# Side chains at the interface of a minibinder and a HamA domain protein

The target is an anti-bacteriophage protein A/HamA C-terminal domain-containing protein from Pseudomonadota, possibly a single domain of it: MDGVIFKQTGQYAVCCVENFSDELKTTIRDNLTRICHGADLASRSSIMFKYAATLKSFWDRYSTKEDKTRIGMLGELLAHVIILKKLDSFDVISPFFNMEEKHIRKGFDLVLYESASNEVWITEVKSGGAGTRTSCAATSALLAKARDDLKGRLAEAETNHWHNAINAAQKSINESKGYKESVLEILGLEGDNAYLNTAVASDNNVVLVSALFNDATRKVEEKTVEHFTNKLIANPIFKTVLVLSLQKGTLQKLEDFLRTEAGC

The starting design is an 88-residue minibinder: GEPEELEIDVNITITVDDGEDADKELDEKVAKAYEKVLKEYKGEPDARFPIDLIVKRRDVETGEEETIEFMLMYTREELEEFIAELKS

The site on the target includes a loop running from Arg44 to Phe49, helical residues such as Leu41, Lys56, Ser57, Asp60, Arg61 and Lys171, and another loop around Lys102. The binder faces it mainly with helix 1, helix 2 and strand 3.

Every complex described here is a prediction, and every effect on binding is computed from those models rather than measured. Each mutant is made from the best design so far and compared with it.

## Strand 3 and helix 1

Q: The binder's Glu66, on strand 3, rests against the target's Lys171. What happens with leucine in its place?

A: Predicted binding is greatly improved, and this mutant becomes the best design so far. Leu66 touches the target's Asn167 and Gln170 as well as Lys171, and the binder's Arg57 now leans on the target's Arg44. These long polar side chains have nonpolar stems, which leucine can probably cover without the cost of shielding a carboxylate from water.

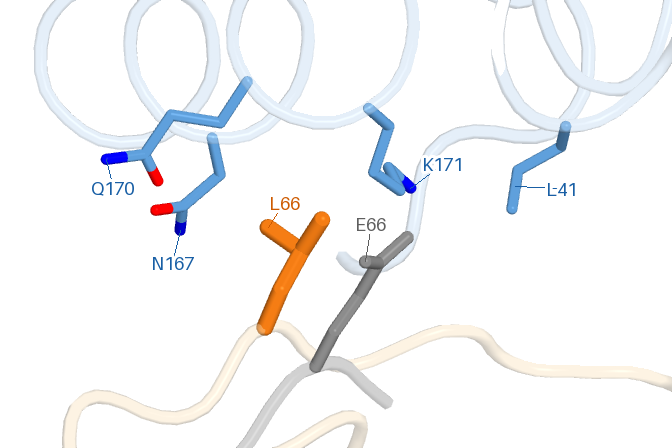
Leucine in place of Glu66 beside Leu41, Asn167, Gln170 and Lys171, with the old side chain gray, the new one orange and target residues blue. Dashes in these pictures mark polar contacts in a single prediction; some don't hold up in repeat predictions, and the text doesn't count them.

Q: On helix 1, the binder's Asp27 lies against the target's Ser46 and Ile47, hydrogen bonding to the serine and to the isoleucine's backbone. What does methionine in place of Asp27 do?

A: It is predicted to be severely damaging, so Asp27 stays. No reliable model of the complex emerges. Methionine cannot reproduce the carboxylate's hydrogen bonds, which probably fix helix 1 against the target's loop.

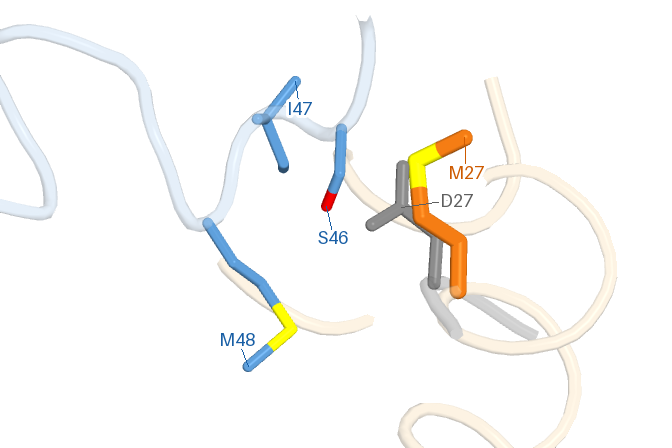
Methionine in place of Asp27, near the target's Ser46, Ile47 and Met48.

## The middle of strands 2 and 3

Q: The binder's Leu53 grazes the target's Met48, Glu69 touches the target's Lys102 and makes a backbone hydrogen bond to its Arg61, and Met71 rests on that arginine. What follows from lysine in place of Leu53, glutamine in place of Glu69 and serine in place of Met71?

A: Predicted affinity decreases sharply, and none of the three is kept. The binder has no dependable placement. Lysine may disturb nonpolar packing, glutamine removes a negative charge near Lys102, and serine offers Arg61 little surface, but their effects cannot be separated.

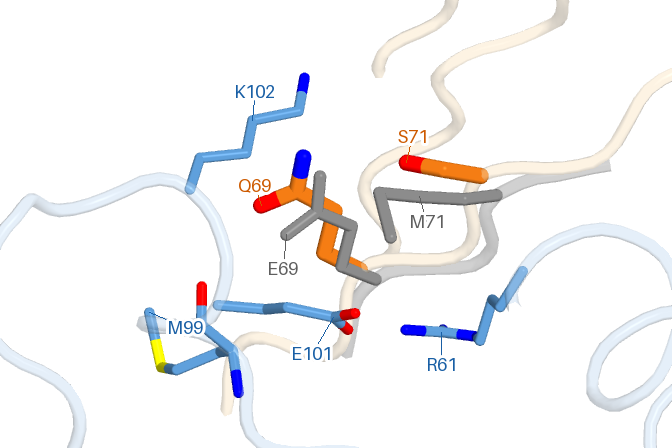
Serine in place of Met71 and glutamine in place of Glu69, laid onto the earlier pose near the target's Arg61, Met99, Glu101 and Lys102.

Q: What about tyrosine alone in place of Met71, the binder residue resting on the target's Arg61?

A: Predicted binding is essentially unchanged, and methionine remains. Tyr71 contacts the target's Asp60 and Arg61, and its backbone hydrogen bonds to the target's Ser57, while the binder's Arg57 slips off the target's Arg44. There seems to be room for a ring, though the extra contact brings no net gain.

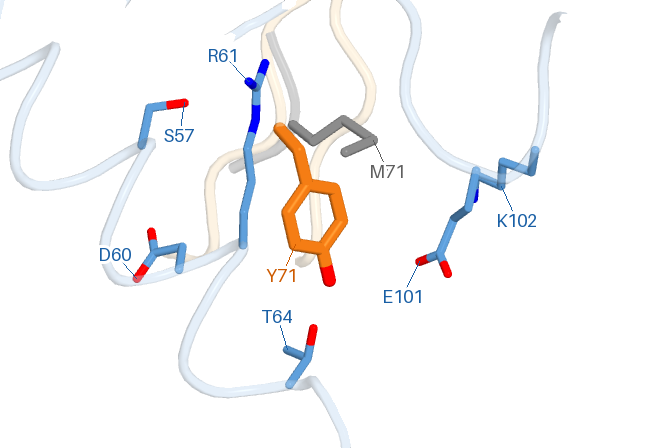
Tyrosine in place of Met71, with the target's Ser57, Asp60, Arg61, Thr64, Glu101 and Lys102.

## Charged positions around the interface

Q: The binder's Asp18, in a loop, forms a salt bridge with the target's Arg44, and Asp52, on strand 2, forms one with the target's Lys102. Glu25, on helix 1, has no lasting partner on the target. How does a mutant fare with asparagine in place of Asp18, leucine in place of Glu25 and serine in place of Asp52?

A: Predicted binding is strongly reduced, and the mutant is set aside. The binder shifts: Asn18 only brushes the target's Asp60, and neither Leu25 nor Ser52 holds a contact. The binder's Glu78 also loses its salt bridge with the target's Lys56, and its Arg57 leaves the target's Arg44. Removing three acids may weaken attraction to this largely basic site, though no one replacement can be blamed.

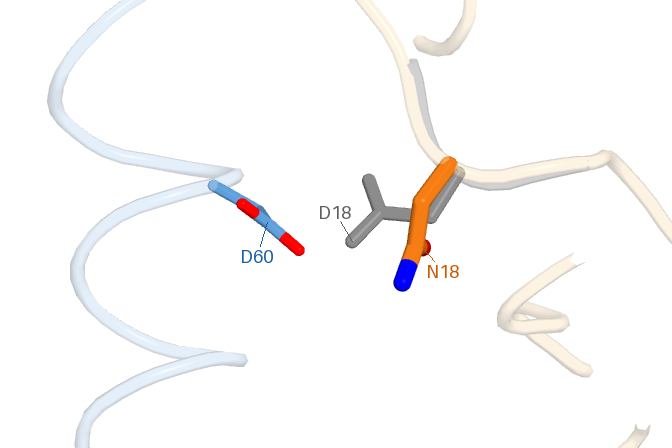
Asparagine in place of Asp18 near the target's Asp60, with the old binder laid onto the new pose.

Q: The binder's Ala22, on helix 1, makes no consistent target contact. Leu66 lies on the target's Asn167, Gln170 and Lys171, and Glu78, on helix 2, pairs with the target's Lys56. What is the effect of asparagine in place of Ala22, arginine in place of Leu66 and aspartate in place of Glu78?

A: The combination is predicted to be very damaging and is dropped. The modelled complex is too uncertain to read. Arginine could be repelled by Lys171, the shorter aspartate could fall short of Lys56, and asparagine could destabilize the helix.

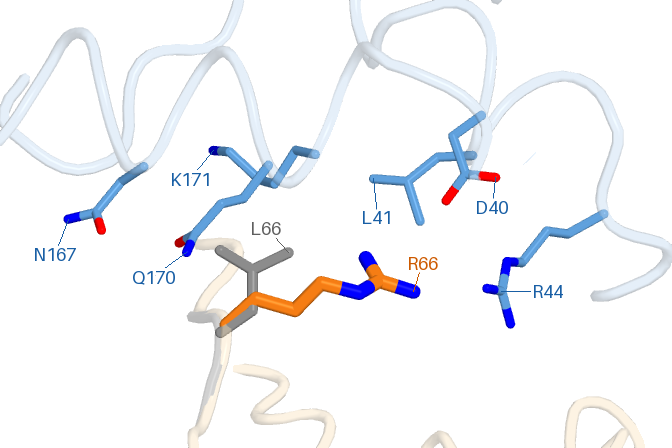
Arginine in place of Leu66, laid onto the earlier pose among the target's Asp40, Leu41, Arg44, Asn167, Gln170 and Lys171.

Q: The binder's Arg57, on strand 2, forms a salt bridge with the target's Asp40 and sits against the target's like-charged Arg44. What comes of serine in place of Arg57?

A: It is predicted to be tolerated, without enough benefit to be adopted. Ser57 of the binder keeps no regular target contact, but the binder's Asp23 gains a salt bridge with Arg44. The lost attraction may be offset by this pairing and by relief from repulsion.

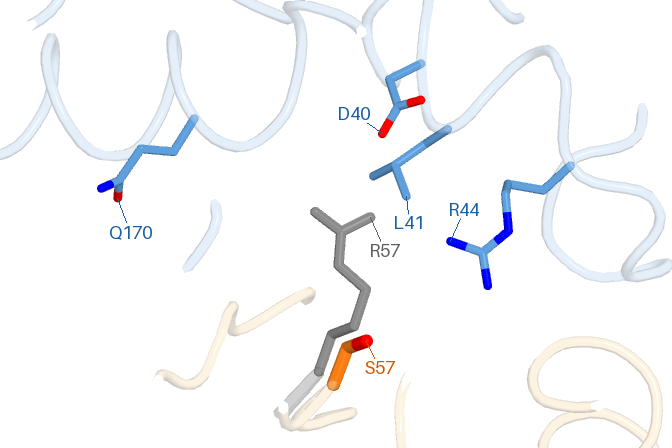
Serine in place of Arg57, facing the target's Asp40, Leu41, Arg44 and Gln170.

## The Met48 patch and the length of strand 3

Q: The binder's Leu72, on strand 3, touches the target's Ser57. What does phenylalanine in place of Leu72 bring?

A: Predicted affinity increases, making this the best design so far. Phe72 reaches the target's Met48 and Lys56 as well as Ser57. The backbone of the binder's Met71 gains a hydrogen bond to that serine, although the binder's Asp52 loses its salt bridge with the target's Lys102. The ring probably fills space that leucine leaves open.

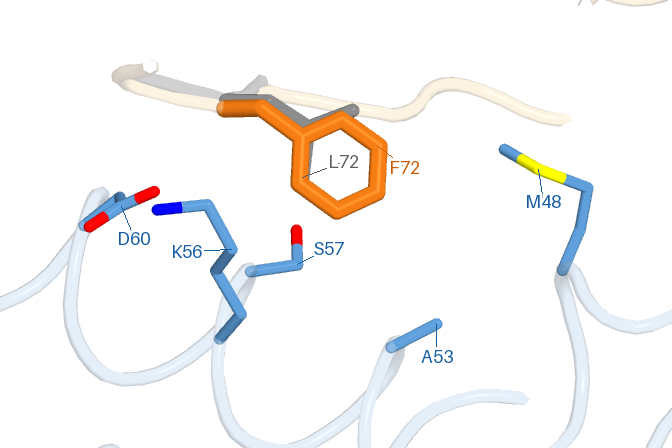
Phenylalanine in place of Leu72, with the target's Met48, Ala53, Lys56, Ser57 and Asp60.

Q: On helix 2, the binder's Phe82 nestles against the target's Ile47, Met48 and Ala53. How does leucine in place of Phe82 compare?

A: Predicted binding is much reduced, so phenylalanine is retained. Leu82 makes no sustained target contact, and the binder's Asp27 no longer rests on Ile47. Leucine is nonpolar too, but apparently too small to reach this patch.

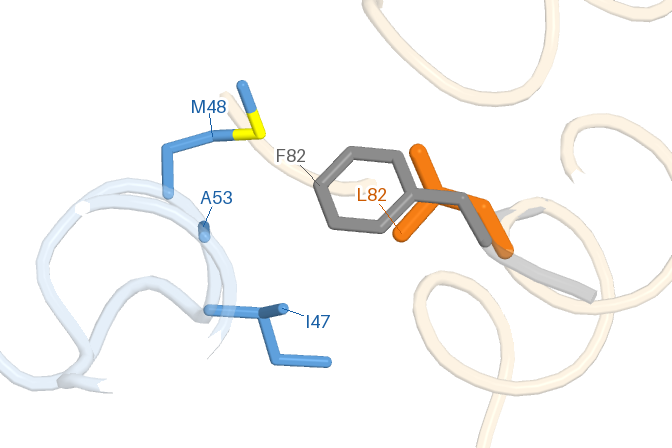
Leucine in place of Phe82, opposite the target's Ile47, Met48 and Ala53.

Q: The binder's Thr67, on strand 3, only skims the target's Asn167 and Lys171. What happens with valine in place of Thr67?

A: Predicted affinity stays about level, and threonine is kept. Val67 hydrogen bonds to Lys171 through its backbone. That bond needs no particular side chain, and both residues suit a strand, which may explain the lack of effect.

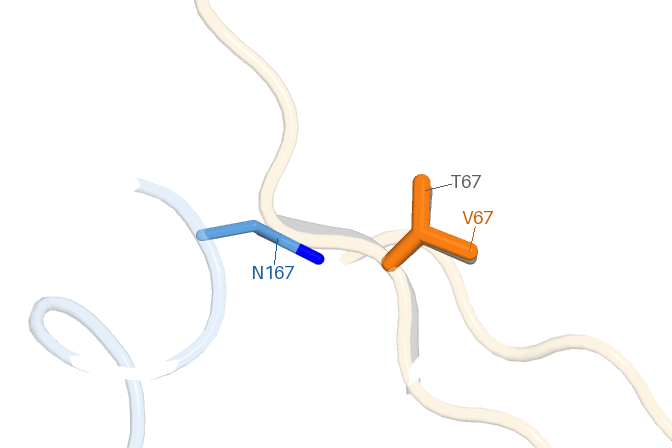
Valine in place of Thr67, near the target's Asn167.

Q: The binder's Asp23, on helix 1, lies along the target's Arg44, Ser45 and Ser46 and hydrogen bonds to Ser45. Ile68 sits on the target's Leu41 and Phe49, and Phe72 on its Met48, Lys56 and Ser57. What results from asparagine in place of Asp23, arginine in place of Ile68 and valine in place of Phe72?

A: Predicted affinity decreases steeply, and all three are discarded. No trustworthy binding arrangement is found. The mutant removes an acid beside Arg44, puts a charge against nonpolar residues and shrinks a ring, and any of these could contribute.

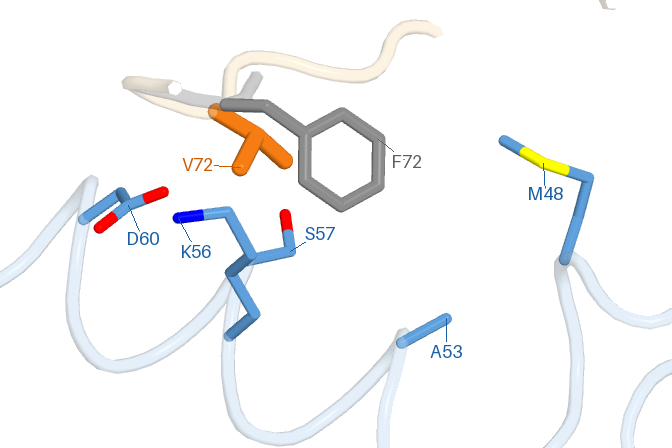
Valine in place of Phe72, laid onto the earlier pose beside the target's Met48, Ala53, Lys56, Ser57 and Asp60.

Q: The binder's Phe70, on strand 3, contacts the target's His37, Met48 and Phe49. What about lysine in place of Phe70?

A: This is predicted to be highly damaging, and Phe70 stays. The binder can no longer be placed with confidence. Lysine probably forfeits the ring's packing while bringing a charge into a mostly nonpolar patch.

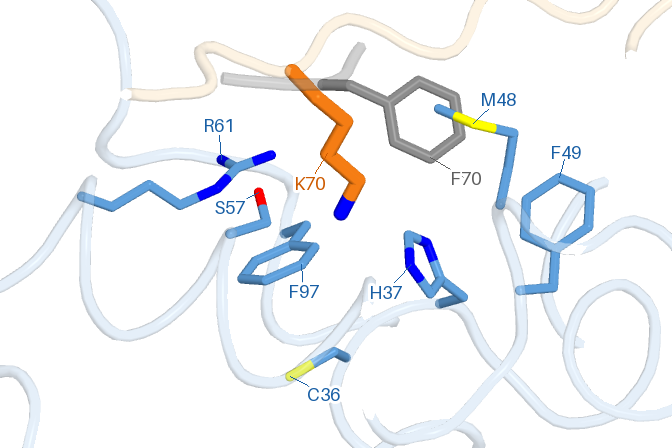
Lysine in place of Phe70, laid onto the earlier pose among the target's Cys36, His37, Met48, Phe49, Ser57, Arg61 and Phe97.

## Along strands 2 and 3

Q: The binder's Arg57 pairs with the target's Asp40, close to its Arg44. Met71 rests on the target's Arg61 with a backbone hydrogen bond to its Ser57, and Tyr74 lies on its Lys56. What follows from isoleucine in place of Arg57 and phenylalanine in place of both Met71 and Tyr74?

A: Predicted binding is improved, and the mutant takes over as the best design so far. Ile57 leans on Arg44, Phe71 keeps the backbone bond while covering the target's Asp60, Arg61 and Thr64, and Phe74 stays on Lys56. The binder's Asp23 gains a salt bridge with Arg44.

In exchange, the binder's Leu26 and Phe82 lose touch with the target's Phe49 and Ile47, respectively, and the binder's Arg48 nears the like-charged Lys56. Added nonpolar contact and less repulsion at Arg44 may together outweigh this. No single replacement earns the credit, especially since serine at 57 and tyrosine at 71 are each neutral alone.

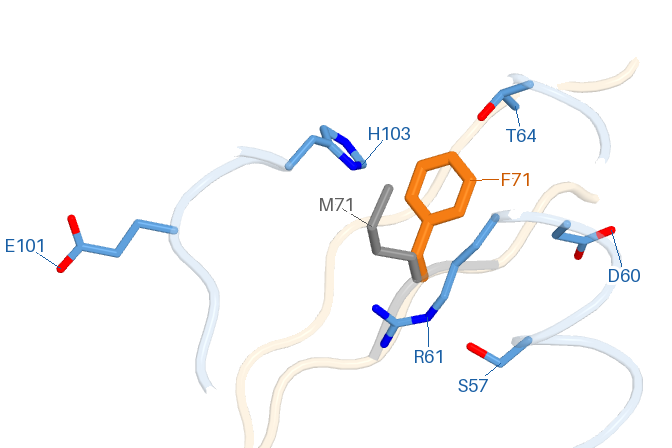
Phenylalanine in place of Met71, with the target's Ser57, Asp60, Arg61, Thr64, Glu101 and His103.

Q: The binder's Asp59 and Glu65 have no persistent target contacts, while Thr67 now makes a backbone hydrogen bond to the target's Lys171. What is the effect of asparagine in place of Asp59, isoleucine in place of Glu65 and glutamate in place of Thr67?

A: Predicted binding is about unchanged, and the replacements are not carried forward. Asn59 and Ile65 remain uninvolved, and Glu67 keeps the backbone bond. These side chains probably contribute little to the interface.

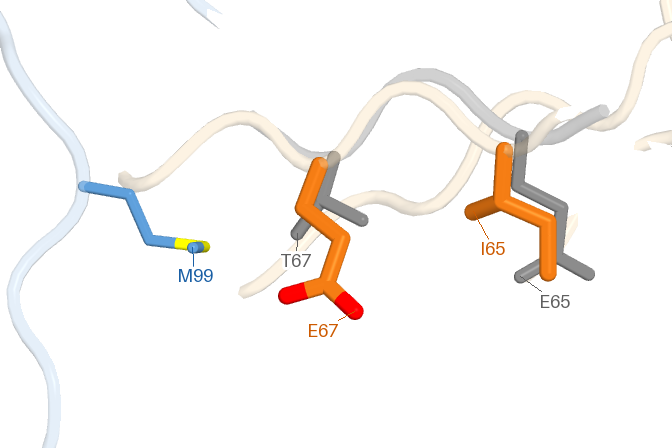
Glutamate in place of Thr67 and isoleucine in place of Glu65, shown with the target's Met99.

## The whole interface

The best design overall carries Ile57, Leu66, Phe71, Phe72 and Phe74. Its complex is confidently modelled, and its predicted binding is greatly improved over the start.

Its sequence is: GEPEELEIDVNITITVDDGEDADKELDEKVAKAYEKVLKEYKGEPDARFPIDLIVKIRDVETGEELTIEFFFMFTREELEEFIAELKS

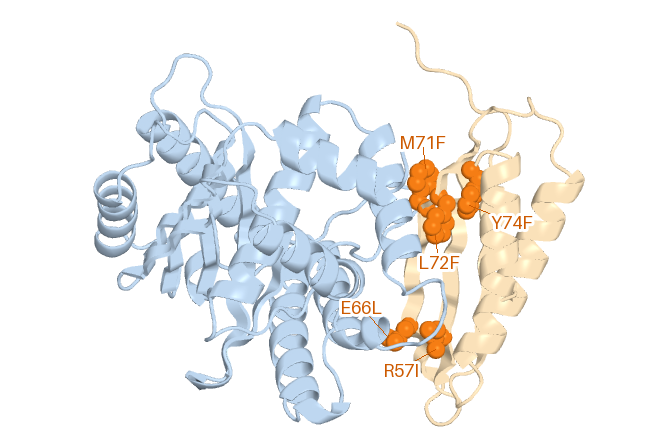
The whole final complex, with the target pale blue, the binder pale orange and side chains that differ from the start as orange spheres.

The predictions favor large nonpolar side chains around the target's Met48: phenylalanine at binder positions 70, 72 and 82. They also favor leucine over glutamate at 66, beside the target's Leu41 and Lys171. Ile68 extends this nonpolar face, and backbone hydrogen bonds from strand 3 hold it in register. Ile57, Phe71 and Phe74 are favored as a group, while position 67 appears permissive.

Along the target's Arg44 to Ile47 loop, the models favor acids on the binder: most clearly Asp27, with less direct support for Asp18 and Asp23. They argue against trading Asp27's hydrogen bonds for a nonpolar side chain, shrinking Phe82, or putting a positive charge at position 70.